Substitutions in a nanobody against a Mycobacteriaceae Hint domain-containing protein

Target, a Hint domain-containing protein from Mycobacteriaceae: MAAESLTTPLTQHVPCAGQSFGPDTLVLMANGTKRPIAELKVGDRVWSVDPETGRTSGQPVEAVLVNHDTDLLDLTITNAADVTSVVHTTAKHPFYSTARAQTEPSEVSELAATTGGAIRPGAEWVDAKDLRPGDRLTTPFRDSVAQVAGSTSVFGTADMWDLTVANTHAFFVATVTAAVLVHNCPTQ

Starting nanobody, numbered sequentially along the chain: QVQLVETGGGLVQPGGSLRLSCAASGFTFSKSIMGWARQVPGKGLEWVSYILVDDEALYQDSVKGRFTISRDNAKSTVYLQMNSLKPEDTAVYYCATLVDNEEKGYLEESWGQGTQVTVSS

Modelled complex:
Amino acid sequence: MAAESLTTPLTQHVPCAGQSFGPDTLVLMANGTKRPIAELKVGDRVWSVDPETGRTSGQPVEAVLVNHDTDLLDLTITNAADVTSVVHTTAKHPFYSTARAQTEPSEVSELAATTGGAIRPGAEWVDAKDLRPGDRLTTPFRDSVAQVAGSTSVFGTADMWDLTVANTHAFFVATVTAAVLVHNCPTQ
Amino acid sequence: QVQLVETGGGLVQPGGSLRLSCAASGFTFSKSIMGWARQVPGKGLEWVSYILVDDEALYQDSVKGRFTISRDNAKSTVYLQMNSLKPEDTAVYYCATLVDNEEKGYLEESWGQGTQVTVSS
Repeated sequence: MAAESLTTPLTQHVPCAGQSFGPDTLVLMANGTKRPIAELKVGDRVWSVDPETGRTSGQPVEAVLVNHDTDLLDLTITNAADVTSVVHTTAKHPFYSTARAQTEPSEVSELAATTGGAIRPGAEWVDAKDLRPGDRLTTPFRDSVAQVAGSTSVFGTADMWDLTVANTHAFFVATVTAAVLVHNCPTQ
Repeated sequence: QVQLVETGGGLVQPGGSLRLSCAASGFTFSKSIMGWARQVPGKGLEWVSYILVDDEALYQDSVKGRFTISRDNAKSTVYLQMNSLKPEDTAVYYCATLVDNEEKGYLEESWGQGTQVTVSS
């Protein structure tokens, strides 16, 4: 049954339906620990990075949101040691990608020209459903590696969690072996 | 009055070792993450290593196995032991932490003044 967020700030009419994580999804905290997203409270400090400046900060959670989502998706990621793990998310949740995988010969030529010297070539927020194998995701350590291995739609519905995070509007979801930057649910 | 003071930098030949120290004051050291970052010439800052409040250490891939971070809570000091140094490790190394910004309500990075490490023949 859906747990209504009683602490949700007054938001006009911009809900974050379909942008959520399963309750056991770990969040990287500002003190370096990992805690299940369903255990977080308003005021908890989460590890964050401003993707435009690269600056690290510990940002307060402004809201904890629970939605009943129908577009469930398991995103599989690999770390630098080729260990895979799964993030239980939704199809429209945005992840910050630092580099997109090449796809076609003509697109490969164009991508090679655009990625030949840029620190953040093609860096962009990408919905989980649009991530492709080989896409690189933003990690807490910029030289760390996290790559998409694939994704799978999950049949069914579930109550799913998201956060509103101050200032940077981003936080890290984690598995035991990896952590990746995701967009928050904005308020106002 | 957060202060972070790095020492221990210098000139060293490839394959050599250095030990950096960072003396900290003005915050509760034992409850704070401590880290080292470096500014490589002509590039931006990059994080090198963190030590968590429970002393678990994290390293960027390029330094794993060569660098060791540690801390002494009684001395409010964090260390970076750098072994098997390479020319690409040449940088200004900064001690860093997250400190409370009472006016803004979030933790911000705080940095020392840096210490130069040069790895050259």

All structures and binding outcomes here are computed predictions, and none has been measured in an assay.

1. Ile33Leu/Leu58Phe changes CDR1 and CDR2. The binder's Ile33 rests against target Asn31 and Trp47, and its Leu58 against target Phe141. The prediction reads as a gain in affinity over the start, and this design becomes the baseline. Leu33 keeps the Trp47 contact, Phe58 keeps Phe141, and binder Gln60 now reaches Phe141 too. An aromatic ring may suit that hydrophobic neighbor, although neither substitution is tested alone.

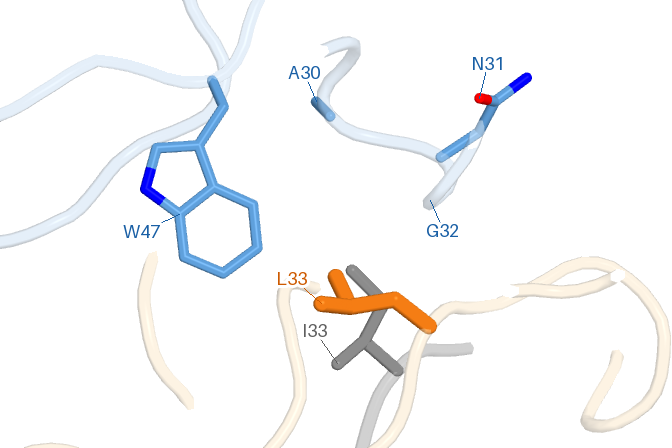
Ile33Leu near target Asn31 and Trp47, with the old side chain gray, the new one orange and target residues blue. Only one of the repeated predictions is pictured each time, with dashes for its possible hydrogen bonds; the description keeps to bonds found in a majority of the models.

2. Tyr50Met/Leu107Ile alters CDR2 Tyr50, which contacts target Trp47 and Phe141, and CDR3 Leu107, which contacts target Arg45 and Gly58 and pairs backbones with the latter. Relative to the baseline, the predicted interaction is far weaker. The complex cannot be modelled reliably. Methionine gives up an aromatic surface, and isoleucine branches close to a hydrogen-bonded backbone, so either could contribute.

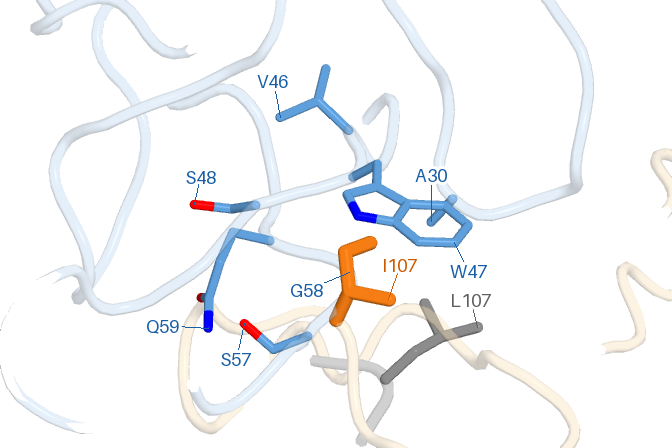
Leu107Ile overlaid on the earlier pose, near target Ser57 and Gly58.

3. Leu33His/Gly105Ser replaces the leucine against target Trp47 and a CDR3 glycine that grazes target Arg45 and Pro60. The design is classed as a much worse predicted binder. His33 retains Trp47 and hydrogen-bonds to the backbone of target Ala30 and Asn31, while the Ser105 backbone bonds to Arg45. However, binder Trp47 loses its hydrogen bond to target Thr56, and both it and binder Gln60 leave Phe141. The new polar contacts apparently do not compensate.

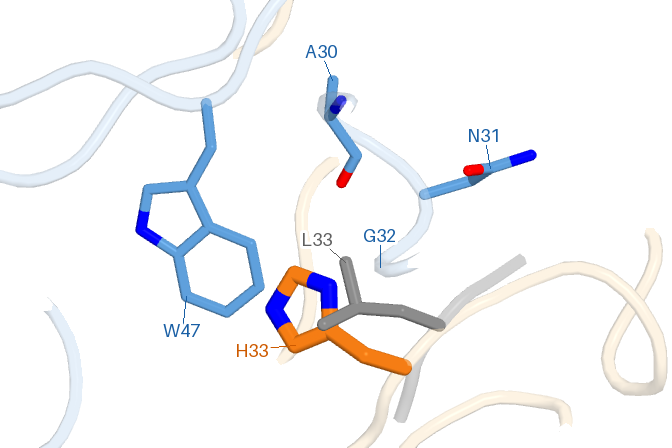
Leu33His near target Ala30, Asn31 and Trp47.

4. Phe58Met/Gly105Val changes the ring against target Phe141 and the glycine beside target Arg45 and Pro60. The pair renders the binder far less potent in predicted binding. No dependable binding arrangement emerges. Losing the ring may weaken packing, and the loop may need glycine's flexibility at position 105.

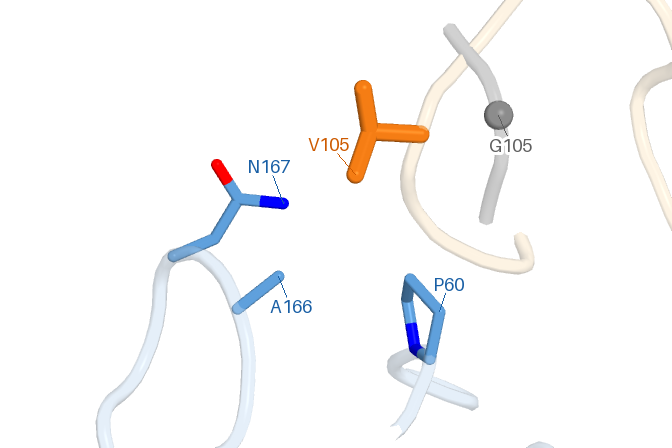
Gly105Val overlaid on the earlier pose, near target Pro60 and Asn167.

5. Lys31Arg/Glu108Asp preserves both charges. CDR1 Lys31 has no persistent target contact, and CDR3 Glu108 only brushes target Thr56. On the computed evidence, this is a large loss for binding. The binder's placement becomes uncertain, a result that such sparse original contacts do not explain.

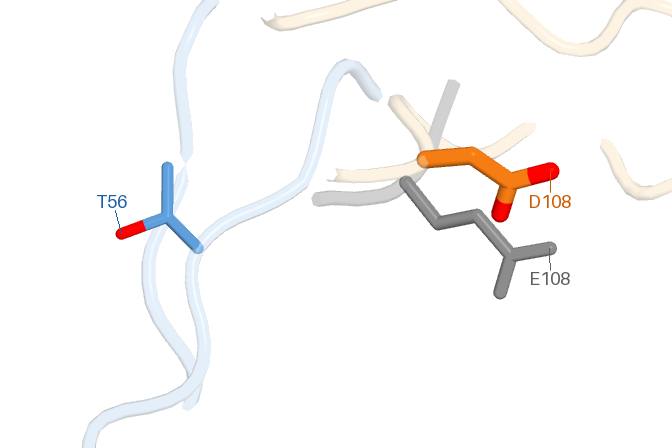
Glu108Asp overlaid on the earlier pose, near target Thr56.

6. Tyr50Phe/Leu52Tyr removes the hydroxyl from the ring contacting target Trp47 and Phe141, and enlarges the CDR2 residue against target Gly32. The prediction points to a large drop in affinity. No trustworthy complex is obtained. Tyrosine may be too bulky so near the target's backbone, though the missing hydroxyl could also matter.

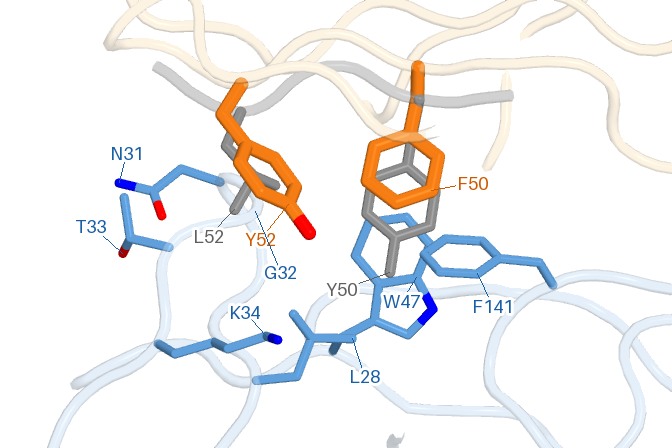
Tyr50Phe/Leu52Tyr near target Gly32, Trp47 and Phe141.

7. Tyr50Trp/Glu109Leu enlarges the same ring and replaces CDR3 Glu109, which lies against target Arg55 and Thr56 and hydrogen-bonds to the Thr56 side chain and backbone. Compared with the baseline, the modelled interaction is weaker. Trp50 keeps both aromatic partners, but Leu109 hardly reaches Thr56. The binder shifts, bringing its Leu33 onto target Gly32 while breaking its Trp47 bond to Thr56 and its Gln60 contact with Phe141. Leucine's inability to replace the carboxylate's hydrogen bonds is a plausible contributor.

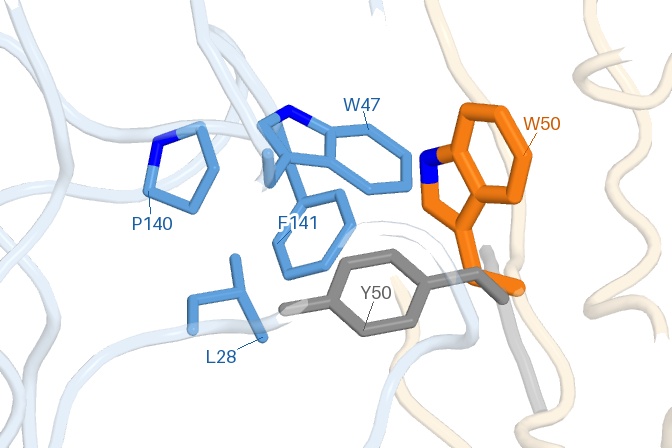
Tyr50Trp near target Trp47 and Phe141.

8. Val53Thr/Leu107Phe changes CDR2 Val53, which has no lasting target contact, and the leucine against target Arg45 and Gly58. The model marks this design as a far poorer binder. Its position on the target is unresolved. A rigid ring at 107 might disturb the backbone pairing with Gly58, but an effect of Thr53 cannot be excluded.

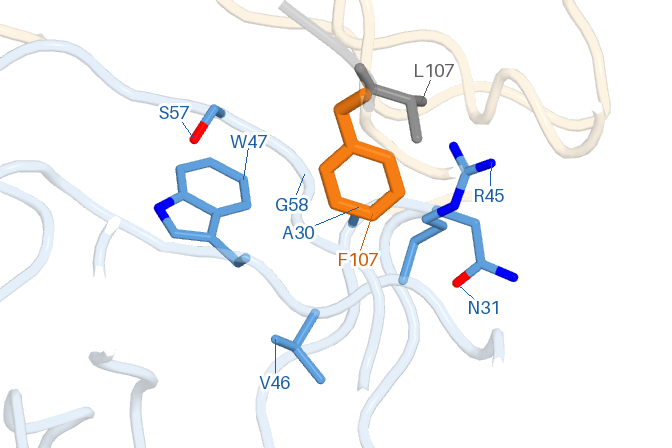
Leu107Phe overlaid on the earlier pose, near target Arg45, Trp47 and Gly58.

9. Tyr106Leu/Glu109Tyr replaces two CDR3 residues, Tyr106 against target Gln59 and Asn167, and Glu109 against target Arg55 and Thr56. These substitutions leave the binder with much lower predicted potency. The model settles on no reliable complex. As in design 7, the carboxylate that bonds to Thr56 is removed, and leucine may also be a poor match for the polar neighbors of position 106.

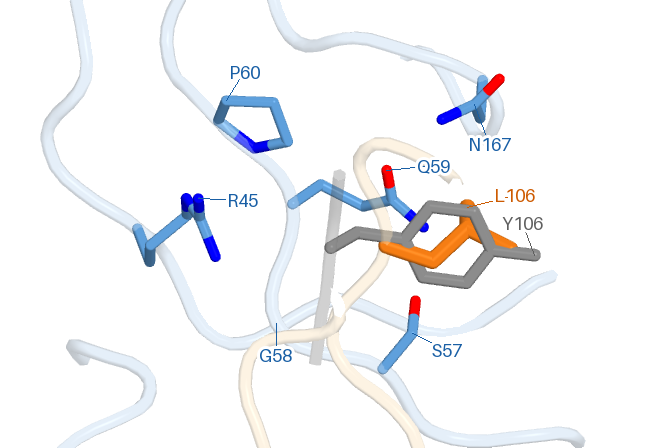
Tyr106Leu overlaid on the earlier pose, near target Gln59 and Asn167.

10. Leu52Phe/Gly105Arg enlarges the residue against target Gly32 and the one skimming target Arg45 and Pro60. The computed result amounts to a major setback for binding. The docking geometry is uncertain. A ring at 52 may again crowd the target, and Arg105 would bring a positive charge near Arg45 while sacrificing glycine's flexibility.

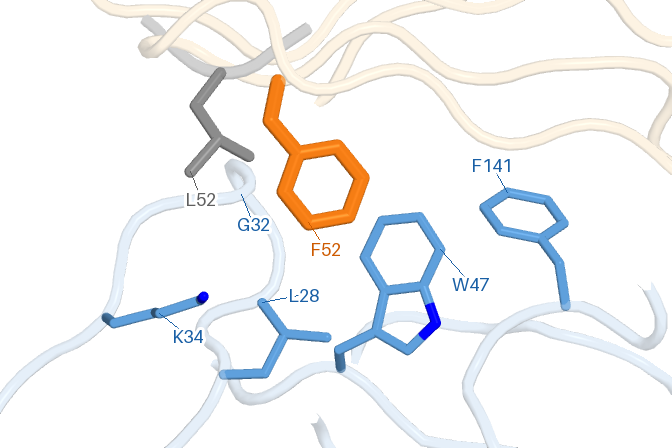
Leu52Phe near target Leu28, Gly32 and Lys34.

11. Lys31Gly/Leu98Phe removes a side chain with no steady target partner and enlarges CDR3 Leu98, which sits against target Thr56 and Ser57. The likely reading is a steep fall in predicted affinity. No well-defined complex results. Phenylalanine may not fit against this target strand, although both designs that replace Lys31 fare badly, so that residue could matter indirectly.

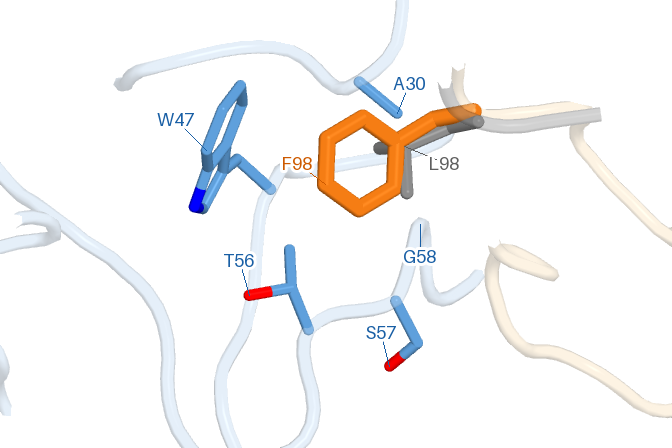
Leu98Phe overlaid on the earlier pose, near target Trp47, Thr56 and Ser57.

12. Phe58Gln/Leu107Thr puts polar side chains in place of the ring against target Phe141 and the leucine against target Arg45 and Gly58. Against the baseline, the interaction is predicted to weaken. Gln58 only grazes Phe141. Thr107 keeps the Arg45 contact and the backbone pairing, and adds a hydrogen bond to the Gly58 backbone. Binder Asp61 gains target Ala80 and the Gly105 backbone bonds to Arg45, but Leu98 leaves target Ser57. Lost hydrophobic packing probably outweighs these additions.

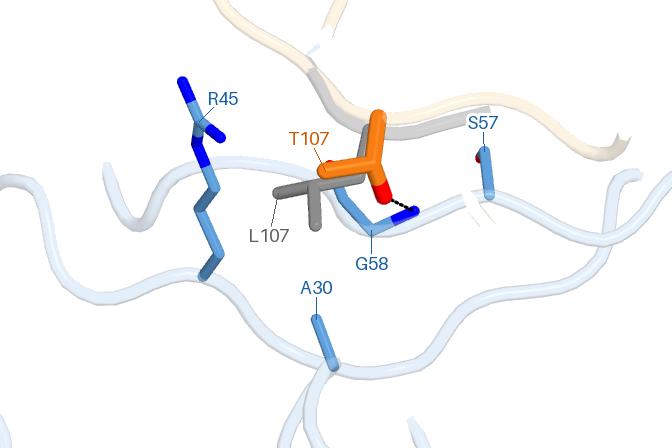
Leu107Thr near target Arg45, Ser57 and Gly58.

13. Glu56Leu/Leu107Ile changes CDR2 Glu56, which makes no consistent target contact, and the leucine that pairs backbones with target Gly58. The design rates as a much worse binder in the prediction. The nanobody shifts, with Leu56 meeting target Lys34 and Thr177, and Ile107 meeting target Trp47 and Ser57 without the Gly58 pairing. Binder Val53, Lys64 and Leu98 gain contacts, but binder Leu45 and Trp47 lose hydrogen bonds to target Arg142 and Thr56, and Tyr50 leaves target Trp47. The added hydrophobic contacts seem a poor exchange for those anchors.

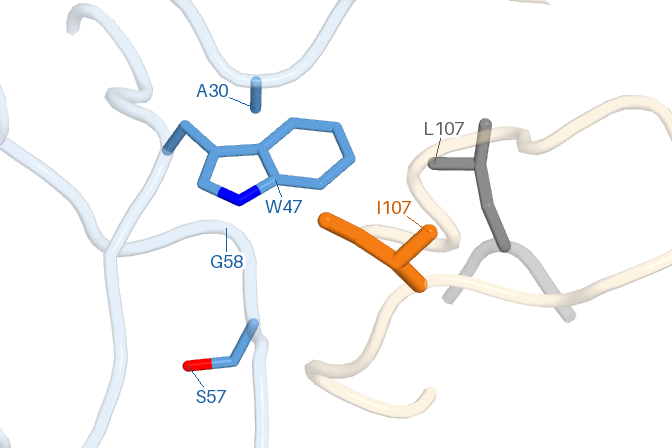
Leu107Ile near target Trp47, Ser57 and Gly58, with the old binder overlaid on the new pose.

14. Val53Tyr/Glu109Tyr introduces rings at a position without steady target contact and at the one hydrogen-bonded to target Thr56. The pair makes the binder far less potent in modelled binding. No credible binding mode is found. Every design lacking Glu109 falls below the baseline, suggesting that its hydrogen bonds matter, though each carries a second substitution.

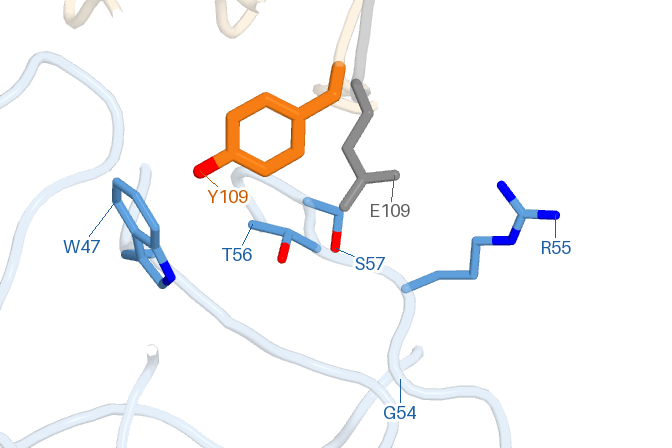
Glu109Tyr overlaid on the earlier pose, near target Arg55 and Thr56.

15. Tyr50His/Tyr106Asn replaces the tyrosine against target Trp47 and Phe141 and the one against target Gln59 and Asn167. As computed, this is a heavy loss for binding. The interface cannot be placed with confidence. The smaller, more polar histidine may cover the two target rings poorly, and the effect of Asn106 cannot be separated from that.

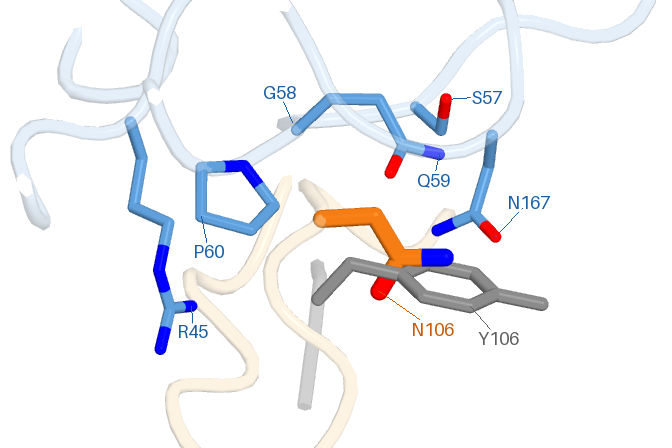
Tyr106Asn overlaid on the earlier pose, near target Gln59 and Asn167.

16. Leu52Gly/Tyr106Thr shrinks the residue against target Gly32 and the one against target Gln59 and Asn167. The prediction indicates a large gain in affinity, and this design becomes the baseline. Gly52 lightly touches target Asn31 and Gly32, and Thr106 skims target Arg45, Gly58, Gln59, Pro60 and Asn167. Binder Val53 now rests against Asn31 and pairs backbones with it, while binder Asp54 reaches target Thr33. Removing the side chain at 52 may let CDR2 approach more closely, consistent with the poor results for rings there, but Thr106 may share the credit.

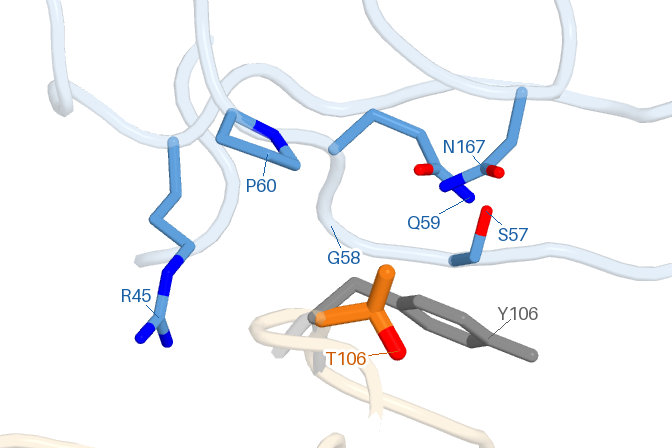
Tyr106Thr near target Arg45, Gln59, Pro60 and Asn167.

Design 16 is the best overall. It carries Ile33Leu/Leu52Gly/Leu58Phe/Tyr106Thr, has a confidently modelled interface and is predicted to bind far better than the start.

Final nanobody: QVQLVETGGGLVQPGGSLRLSCAASGFTFSKSLMGWARQVPGKGLEWVSYIGVDDEAFYQDSVKGRFTISRDNAKSTVYLQMNSLKPEDTAVYYCATLVDNEEKGTLEESWGQGTQVTVSS

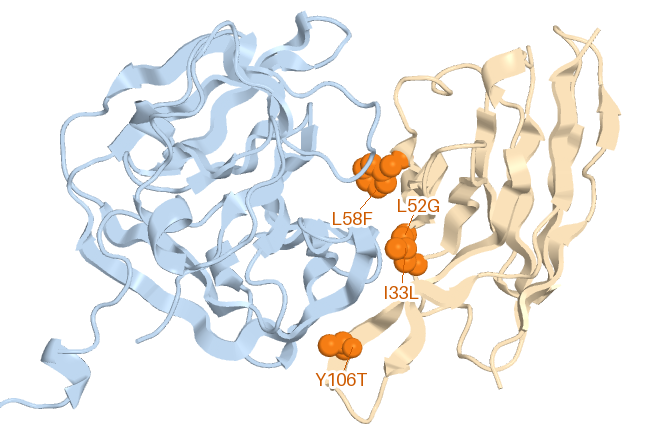
The final complex, with the target pale blue, the binder pale orange and side chains that differ from the start as orange spheres.

The predictions favor hydrophobic and aromatic cover for the target's Trp47 and Phe141. Binder Leu33 and Tyr50 meet the former, and binder Trp47, Tyr50, Phe58 and Gln60 meet the latter. Along the target's Arg55 to Gly58 strand, they favor leucines at binder positions 98 and 107, backbone pairing between Leu107 and Gly58, and hydrogen bonds from binder Glu109 and Trp47 to Thr56. Target Arg45 takes a salt bridge from binder Asp100 and a backbone hydrogen bond from Gly105. Small residues are favored at binder positions 52 and 106, specifically glycine and threonine together, with Val53 pairing against target Asn31.

The predictions disfavor rings at binder position 52, any tested side chain at 105, and the tested replacements of Tyr50, Phe58, Leu107 and Glu109. Extra hydrogen bonds or hydrophobic contacts do not appear to help when they cost existing anchors. Because all substitutions come in pairs, these preferences for individual positions remain inferences.